User: Which surface of the flagellar protein FlbD, from Bacillota, does this 86-residue minibinder cover?

Target: MILVTALNGKPFYLNPTLIYRIEEMPDTLITLTDGKTLVVTEAAQEVAQRVIEYHTVIHSNQVKT

Starting binder: HNHANSPGGKAVQKELRKTEKPLNKVVDPILGFYDLFLKVRAAYEASGGDPKLKQMMKDIIKIIRALRKIQDKILAVVKALEAMLQ

A model of the two together, with the target as the first chain:
Amino acid sequence: MILVTALNGKPFYLNPTLIYRIEEMPDTLITLTDGKTLVVTEAAQEVAQRVIEYHTVIHSNQVKT
Amino acid sequence: HNHANSPGGKAVQKELRKTEKPLNKVVDPILGFYDLFLKVRAAYEASGGDPKLKQMMKDIIKIIRALRKIQDKILAVVKALEAMLQ
Repeated sequence: MILVTALNGKPFYLNPTLIYRIEEMPDTLITLTDGKTLVVTEAAQEVAQRVIEYHTVIHSNQVKT
Repeated sequence: HNHANSPGGKAVQKELRKTEKPLNKVVDPILGFYDLFLKVRAAYEASGGDPKLKQMMKDIIKIIRALRKIQDKILAVVKALEAMLQ
């Protein structure tokens, strides 16, 4: 789960595996795999970085070496 | 003791919640213009780059930016009220 903020200022958790794409227009528009769209206040690069960090933590906990 | 998160604290939180209705009245149109933008962009791509549709996309972004400025002013008022409660 990653933490993001709706346009009304309320934070919510998003399952990053549901993200189809992230665009900046000029708010960050997140398109989900089901076609639903969300608008968040974080910059697109920040959202993408949080997704990267989420996957990095999961891989570190599941590394077979 | 009627300290911290007492009935008075809940009453103040209830009043702050009432400021969400003006925010939603600005946020809901912004979300609607993002939805419109996506539909116009799909038409623009389907048309092979119709410059009238591209101009409409630019105009929708200008409207969104203007509404976001209004929202920012509303948020500044809400934050000032929250600071007064500390």

Expert: It covers a patch of strands and adjoining loops. The binder's first helix lies across target L7, N8, M25, D27, L29 and V39, and forms a salt bridge to E23. Its second helix meets the target loops at L7, P26 and D27. All structures and binding changes here are computed predictions, unconfirmed by measurement.

User: What does N24D do in the binder's first helix?

Expert: Predicted binding is essentially unchanged. N24 only grazes target N8, and aspartate makes no lasting contact, so little seems to be lost. The starting design remains the baseline.

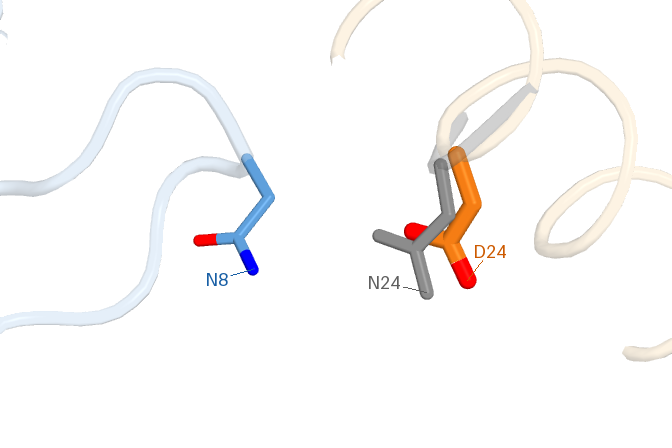
N24D beside target N8, with the old side chain gray, the new one orange and target residues blue. The close-ups each come from a single predicted structure, whose polar contacts are dashed; the text follows the consensus of the predictions, so the two can differ.

User: And L38Y, further along that helix?

Expert: Predicted affinity decreases. Binder L38 rests against target L29, while the tyrosine variant cannot be placed reliably. A larger ring with a polar tip may fit this hydrophobic spot poorly, and leucine stays.

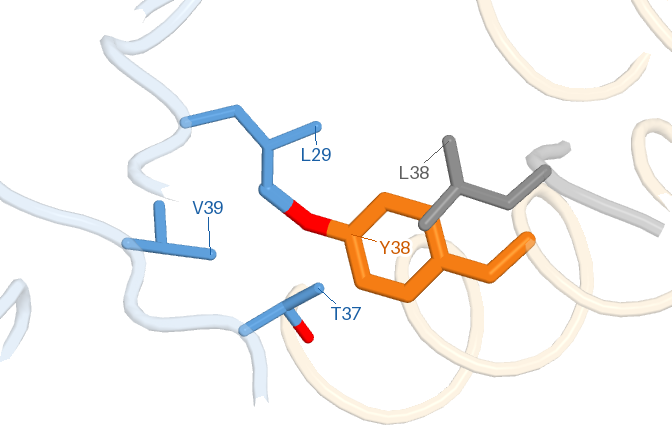
L38Y with target L29, T37 and V39.

User: What about Q71Y in the second helix?

Expert: Predicted binding stays about level, so the replacement is not kept. Glutamine hydrogen-bonds to the backbone of target L7, which tyrosine merely brushes. Binder L31 gains contact with L7, possibly offsetting the lost bond.

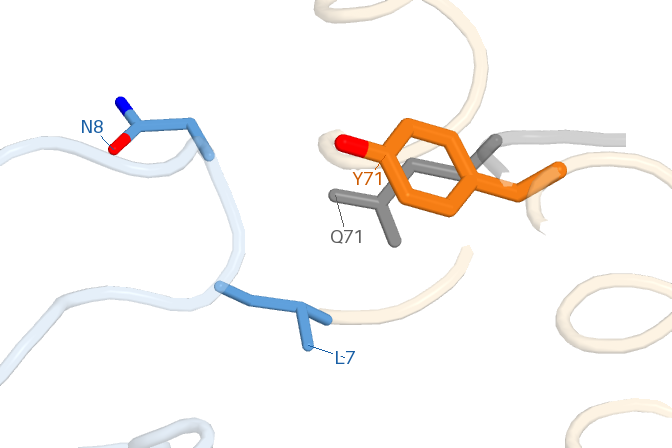
Q71Y with target L7 and N8.

User: How does Y34L fare in the first helix?

Expert: It is predicted to destabilize the complex. Binder Y34 lies against target M25, D27 and V39, and hydrogen-bonds to the backbone of M25 and D27 and to the D27 side chain. The variant's placement is uncertain, but leucine has neither the ring nor the hydroxyl to reproduce that arrangement. Tyrosine stays.

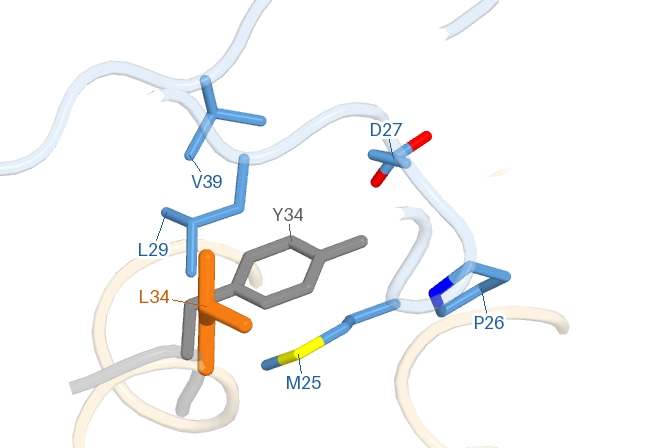
Y34L with target M25, P26, D27, L29 and V39.

User: What happens with R65V in the second helix?

Expert: Predicted affinity hardly moves, and the baseline stands. Both arginine and valine lean on target P26, suggesting that this contact uses the carbon portion of the side chain and needs no charge.

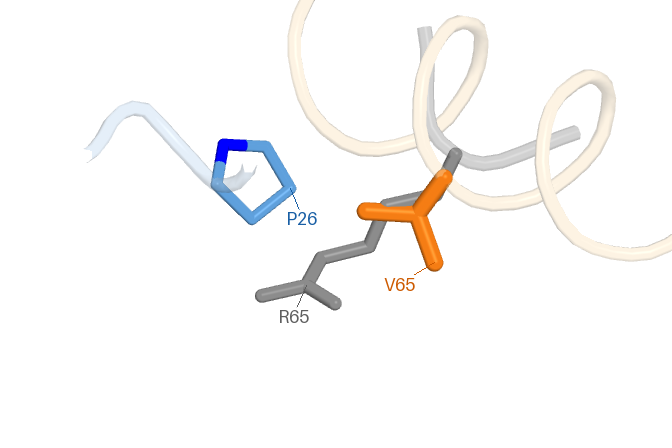
R65V beside target P26.

User: And R65I?

Expert: Predicted binding again holds steady. Isoleucine preserves the contact with target P26, and binder I61 settles against target M25. That added packing brings no clear benefit, so R65 remains.

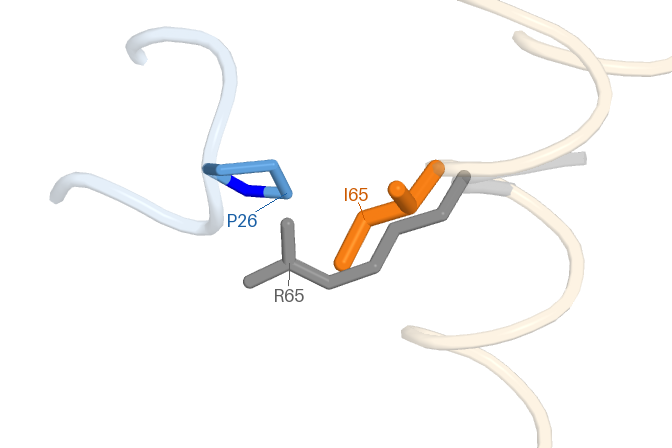
R65I beside target P26.

User: What does reversing a charge with R17E do?

Expert: It has no appreciable effect on predicted affinity and is not carried forward. Neither side chain at this first-helix position consistently reaches the target, which probably explains the tolerance.

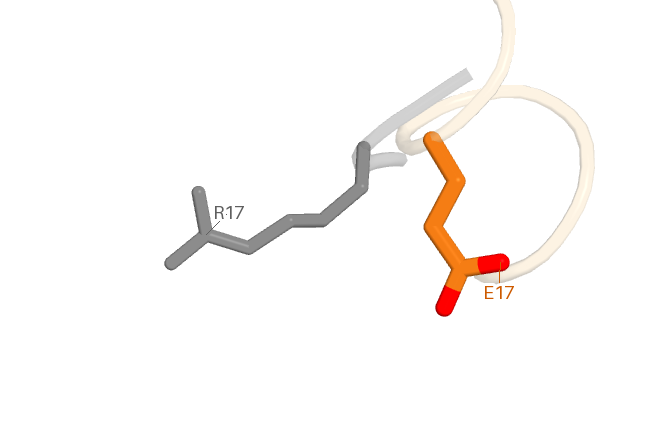
R17E, with the old binder overlaid on the new pose and no target residue close enough to draw.

User: What about Y34F, which removes just the hydroxyl?

Expert: Predicted binding is weaker, so Y34 stays. The variant has no dependable modelled position on the target. Phenylalanine keeps the ring but cannot make side-chain hydrogen bonds to target M25 and D27, suggesting that ring packing alone is insufficient.

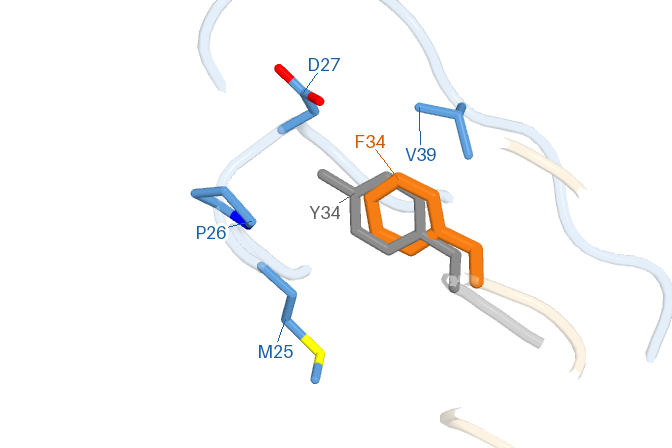
Y34F with target M25, P26, D27 and V39.

User: How does P29V fare in the first helix?

Expert: It is predicted to stabilize the complex, and this variant becomes the baseline. Neither residue has a lasting target contact, so contacts do not explain the gain. Proline lacks the backbone NH used in helical hydrogen bonding, so valine may steady the helix that presents binder V27, I30, L31 and Y34.

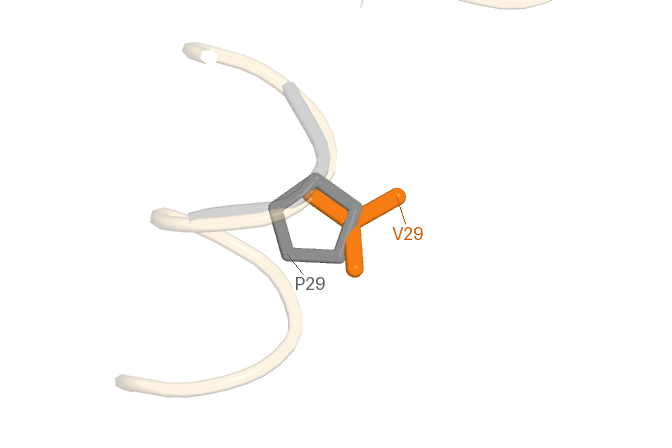
P29V, with no target residue close enough to draw.

User: What does Y34P do on this baseline?

Expert: Predicted affinity decreases sharply, and the replacement is dropped. No reliable arrangement of the complex emerges. Proline cannot supply tyrosine's hydrogen bonds to target M25 and D27, and it probably distorts the binder helix as well.

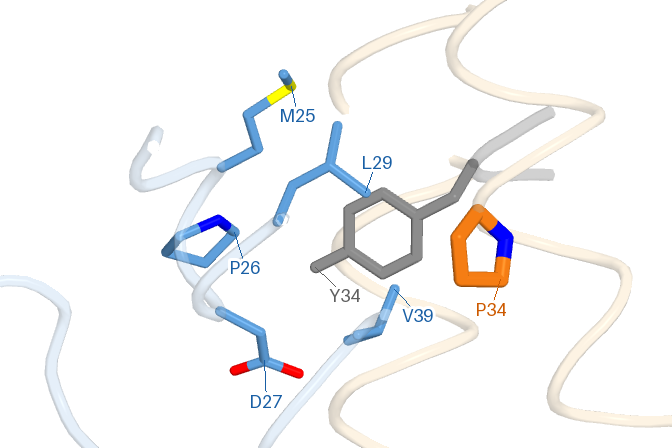
Y34P with target M25, P26, D27, L29 and V39.

User: And K79R in the second helix?

Expert: Predicted binding is about the same. Both residues are positive, and neither holds a contact with the target. Binder L31 picks up packing against target L7 without evident benefit, so the baseline keeps K79.

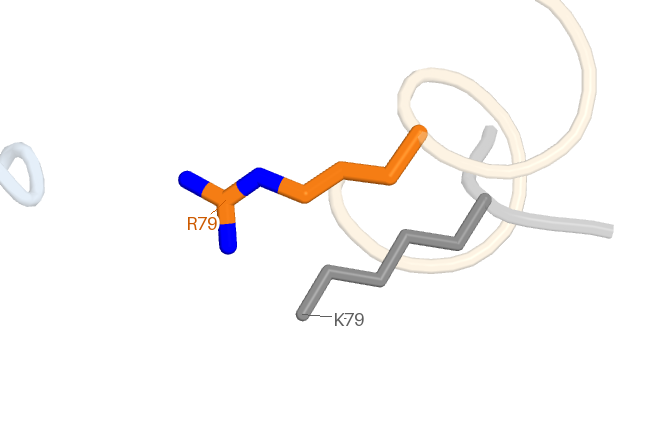
K79R, with no target residue near enough to show.

User: How does Y34F behave with P29V in place?

Expert: Predicted binding is again weaker, and tyrosine is retained. The variant's placement is unresolved, as before. Whatever V29 contributes, it apparently cannot make up for the hydroxyl's bonds to the target loop at M25 and D27.

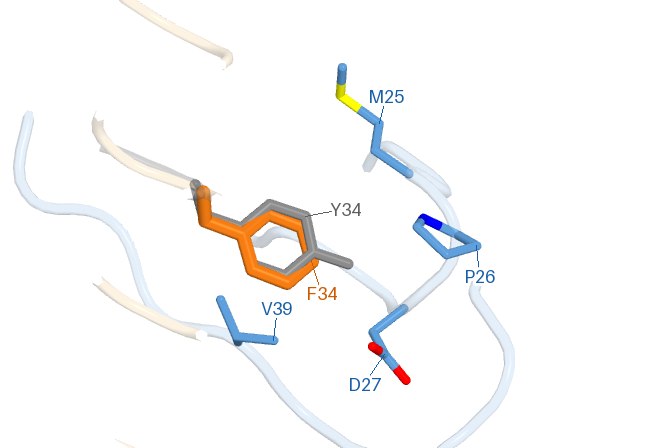
Y34F alongside target M25, P26, D27 and V39.

User: What about R68W in the second helix?

Expert: This replacement is predicted to destabilize the complex greatly, so R68 stays. In the baseline, arginine lies against target L7 and D27 and forms a salt bridge with D27. The variant's contacts are uncertain, but tryptophan removes the charge and adds a rigid, bulky ring, and either could be responsible.

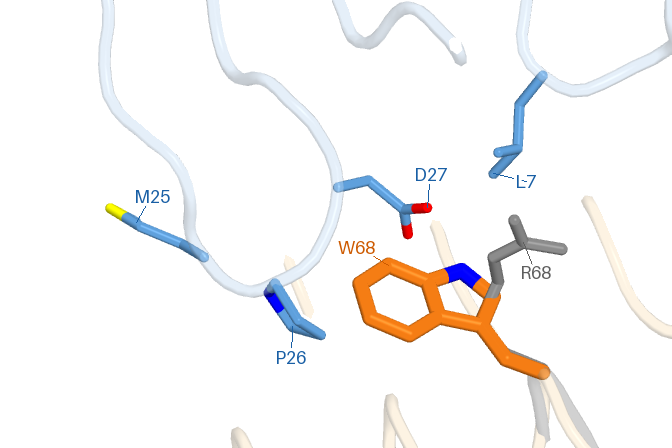
R68W overlaid on the earlier design's pose, with target L7, M25, P26 and D27.

User: What happens with Y34D?

Expert: Predicted binding is far weaker, leaving the baseline as it is. The variant cannot be positioned with confidence. Aspartate is probably too short to replace tyrosine against target M25 and V39, and its negative charge may repel target D27.

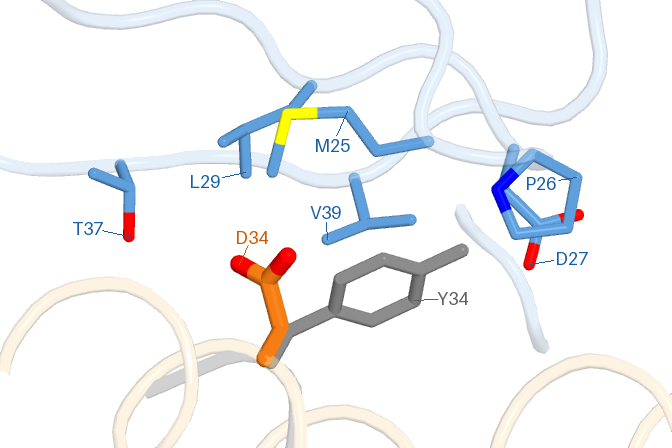
Y34D overlaid on the earlier design's pose, with target M25, P26, D27, L29, T37 and V39.

User: How does I61W fare in the second helix?

Expert: Predicted affinity decreases, and isoleucine stays. Binder I61 only skims target M25 and P26, whereas tryptophan presses against M25, and binder L75 gains contact with target G9. These added contacts do not explain the loss, though the large ring might strain the surrounding packing.

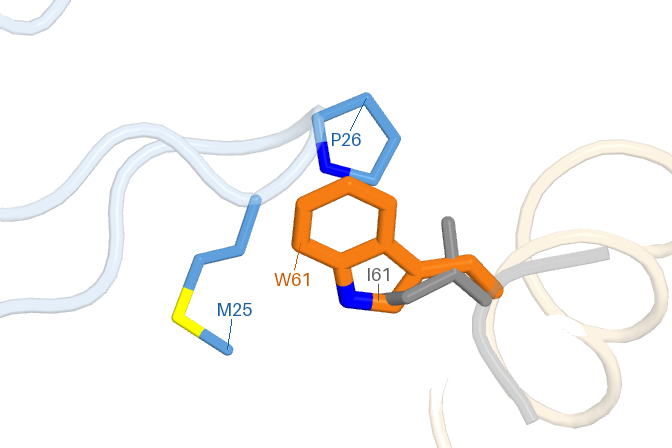
I61W with target M25 and P26.

User: And Q71R?

Expert: Predicted affinity increases greatly, and this variant becomes the baseline. Like glutamine, arginine hydrogen-bonds to the backbone of target L7, so the contact changes lie elsewhere. Binder L23 now rests against target N8, binder N24 hydrogen-bonds to N8, and binder R68 trades its contact with target L7 for one with P26. Binder L38 loses contact with target T37.

The longer, positively charged side chain may be a better partner for a backbone carbonyl and may seat the binder more snugly against the loops. That is an inference, and the neutral result for tyrosine suggests that glutamine's original bond is fairly easy to replace.

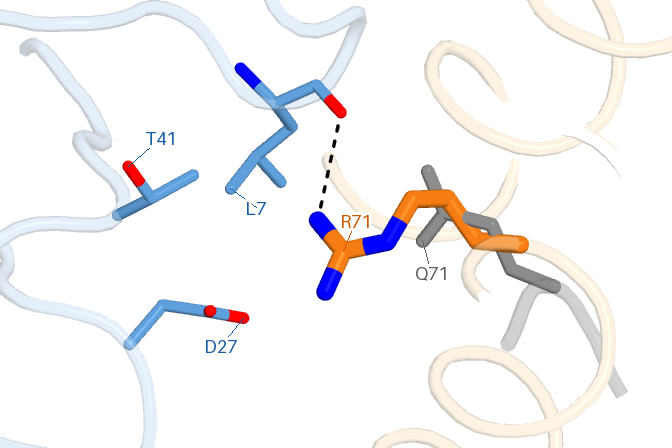
Q71R with target L7, D27 and T41.

User: Which design comes out best overall?

Expert: The variant carrying P29V and Q71R does. Its predicted binding is far stronger than that of the starting design, and its interface is modelled with confidence.

Final binder: HNHANSPGGKAVQKELRKTEKPLNKVVDVILGFYDLFLKVRAAYEASGGDPKLKQMMKDIIKIIRALRKIRDKILAVVKALEAMLQ

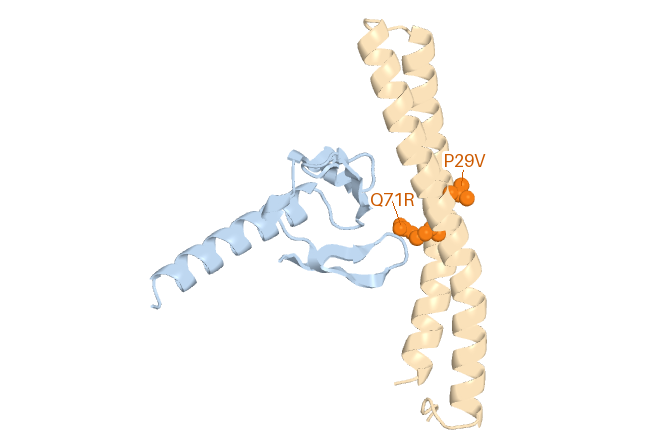
The whole final complex, with the target pale blue, the binder pale orange and the side chains from P29V and Q71R as orange spheres.

User: What does this target want from a binder?

Expert: The predictions favor tyrosine at binder position 34, with its ring against target M25 and V39 and its hydrogen bonds to the loop around D27. They also favor arginine at 68, paired with target D27, and arginine at 71, bonded to the target L7 backbone. Leucine at 38 suits target L29, and valine is preferred to proline at 29, probably for the sake of the helix. Position 65 accepts arginine, valine or isoleucine against target P26.

The modelled interface also has hydrophobic binder residues L23, V27 and I30 over the target's L7 and N8 loop, binder L31 on target V39, binder F37 on target M25, and a salt bridge from binder R41 to target E23, though no variant tests these positions. Binder N24 bonds to target N8 in the final design, but its worth there is also untested.

The predictions argue against replacing Y34, even with phenylalanine, against proline in the middle of the first helix, and against large aromatic side chains at binder positions 38, 61 and 68, even where a bigger ring adds contact.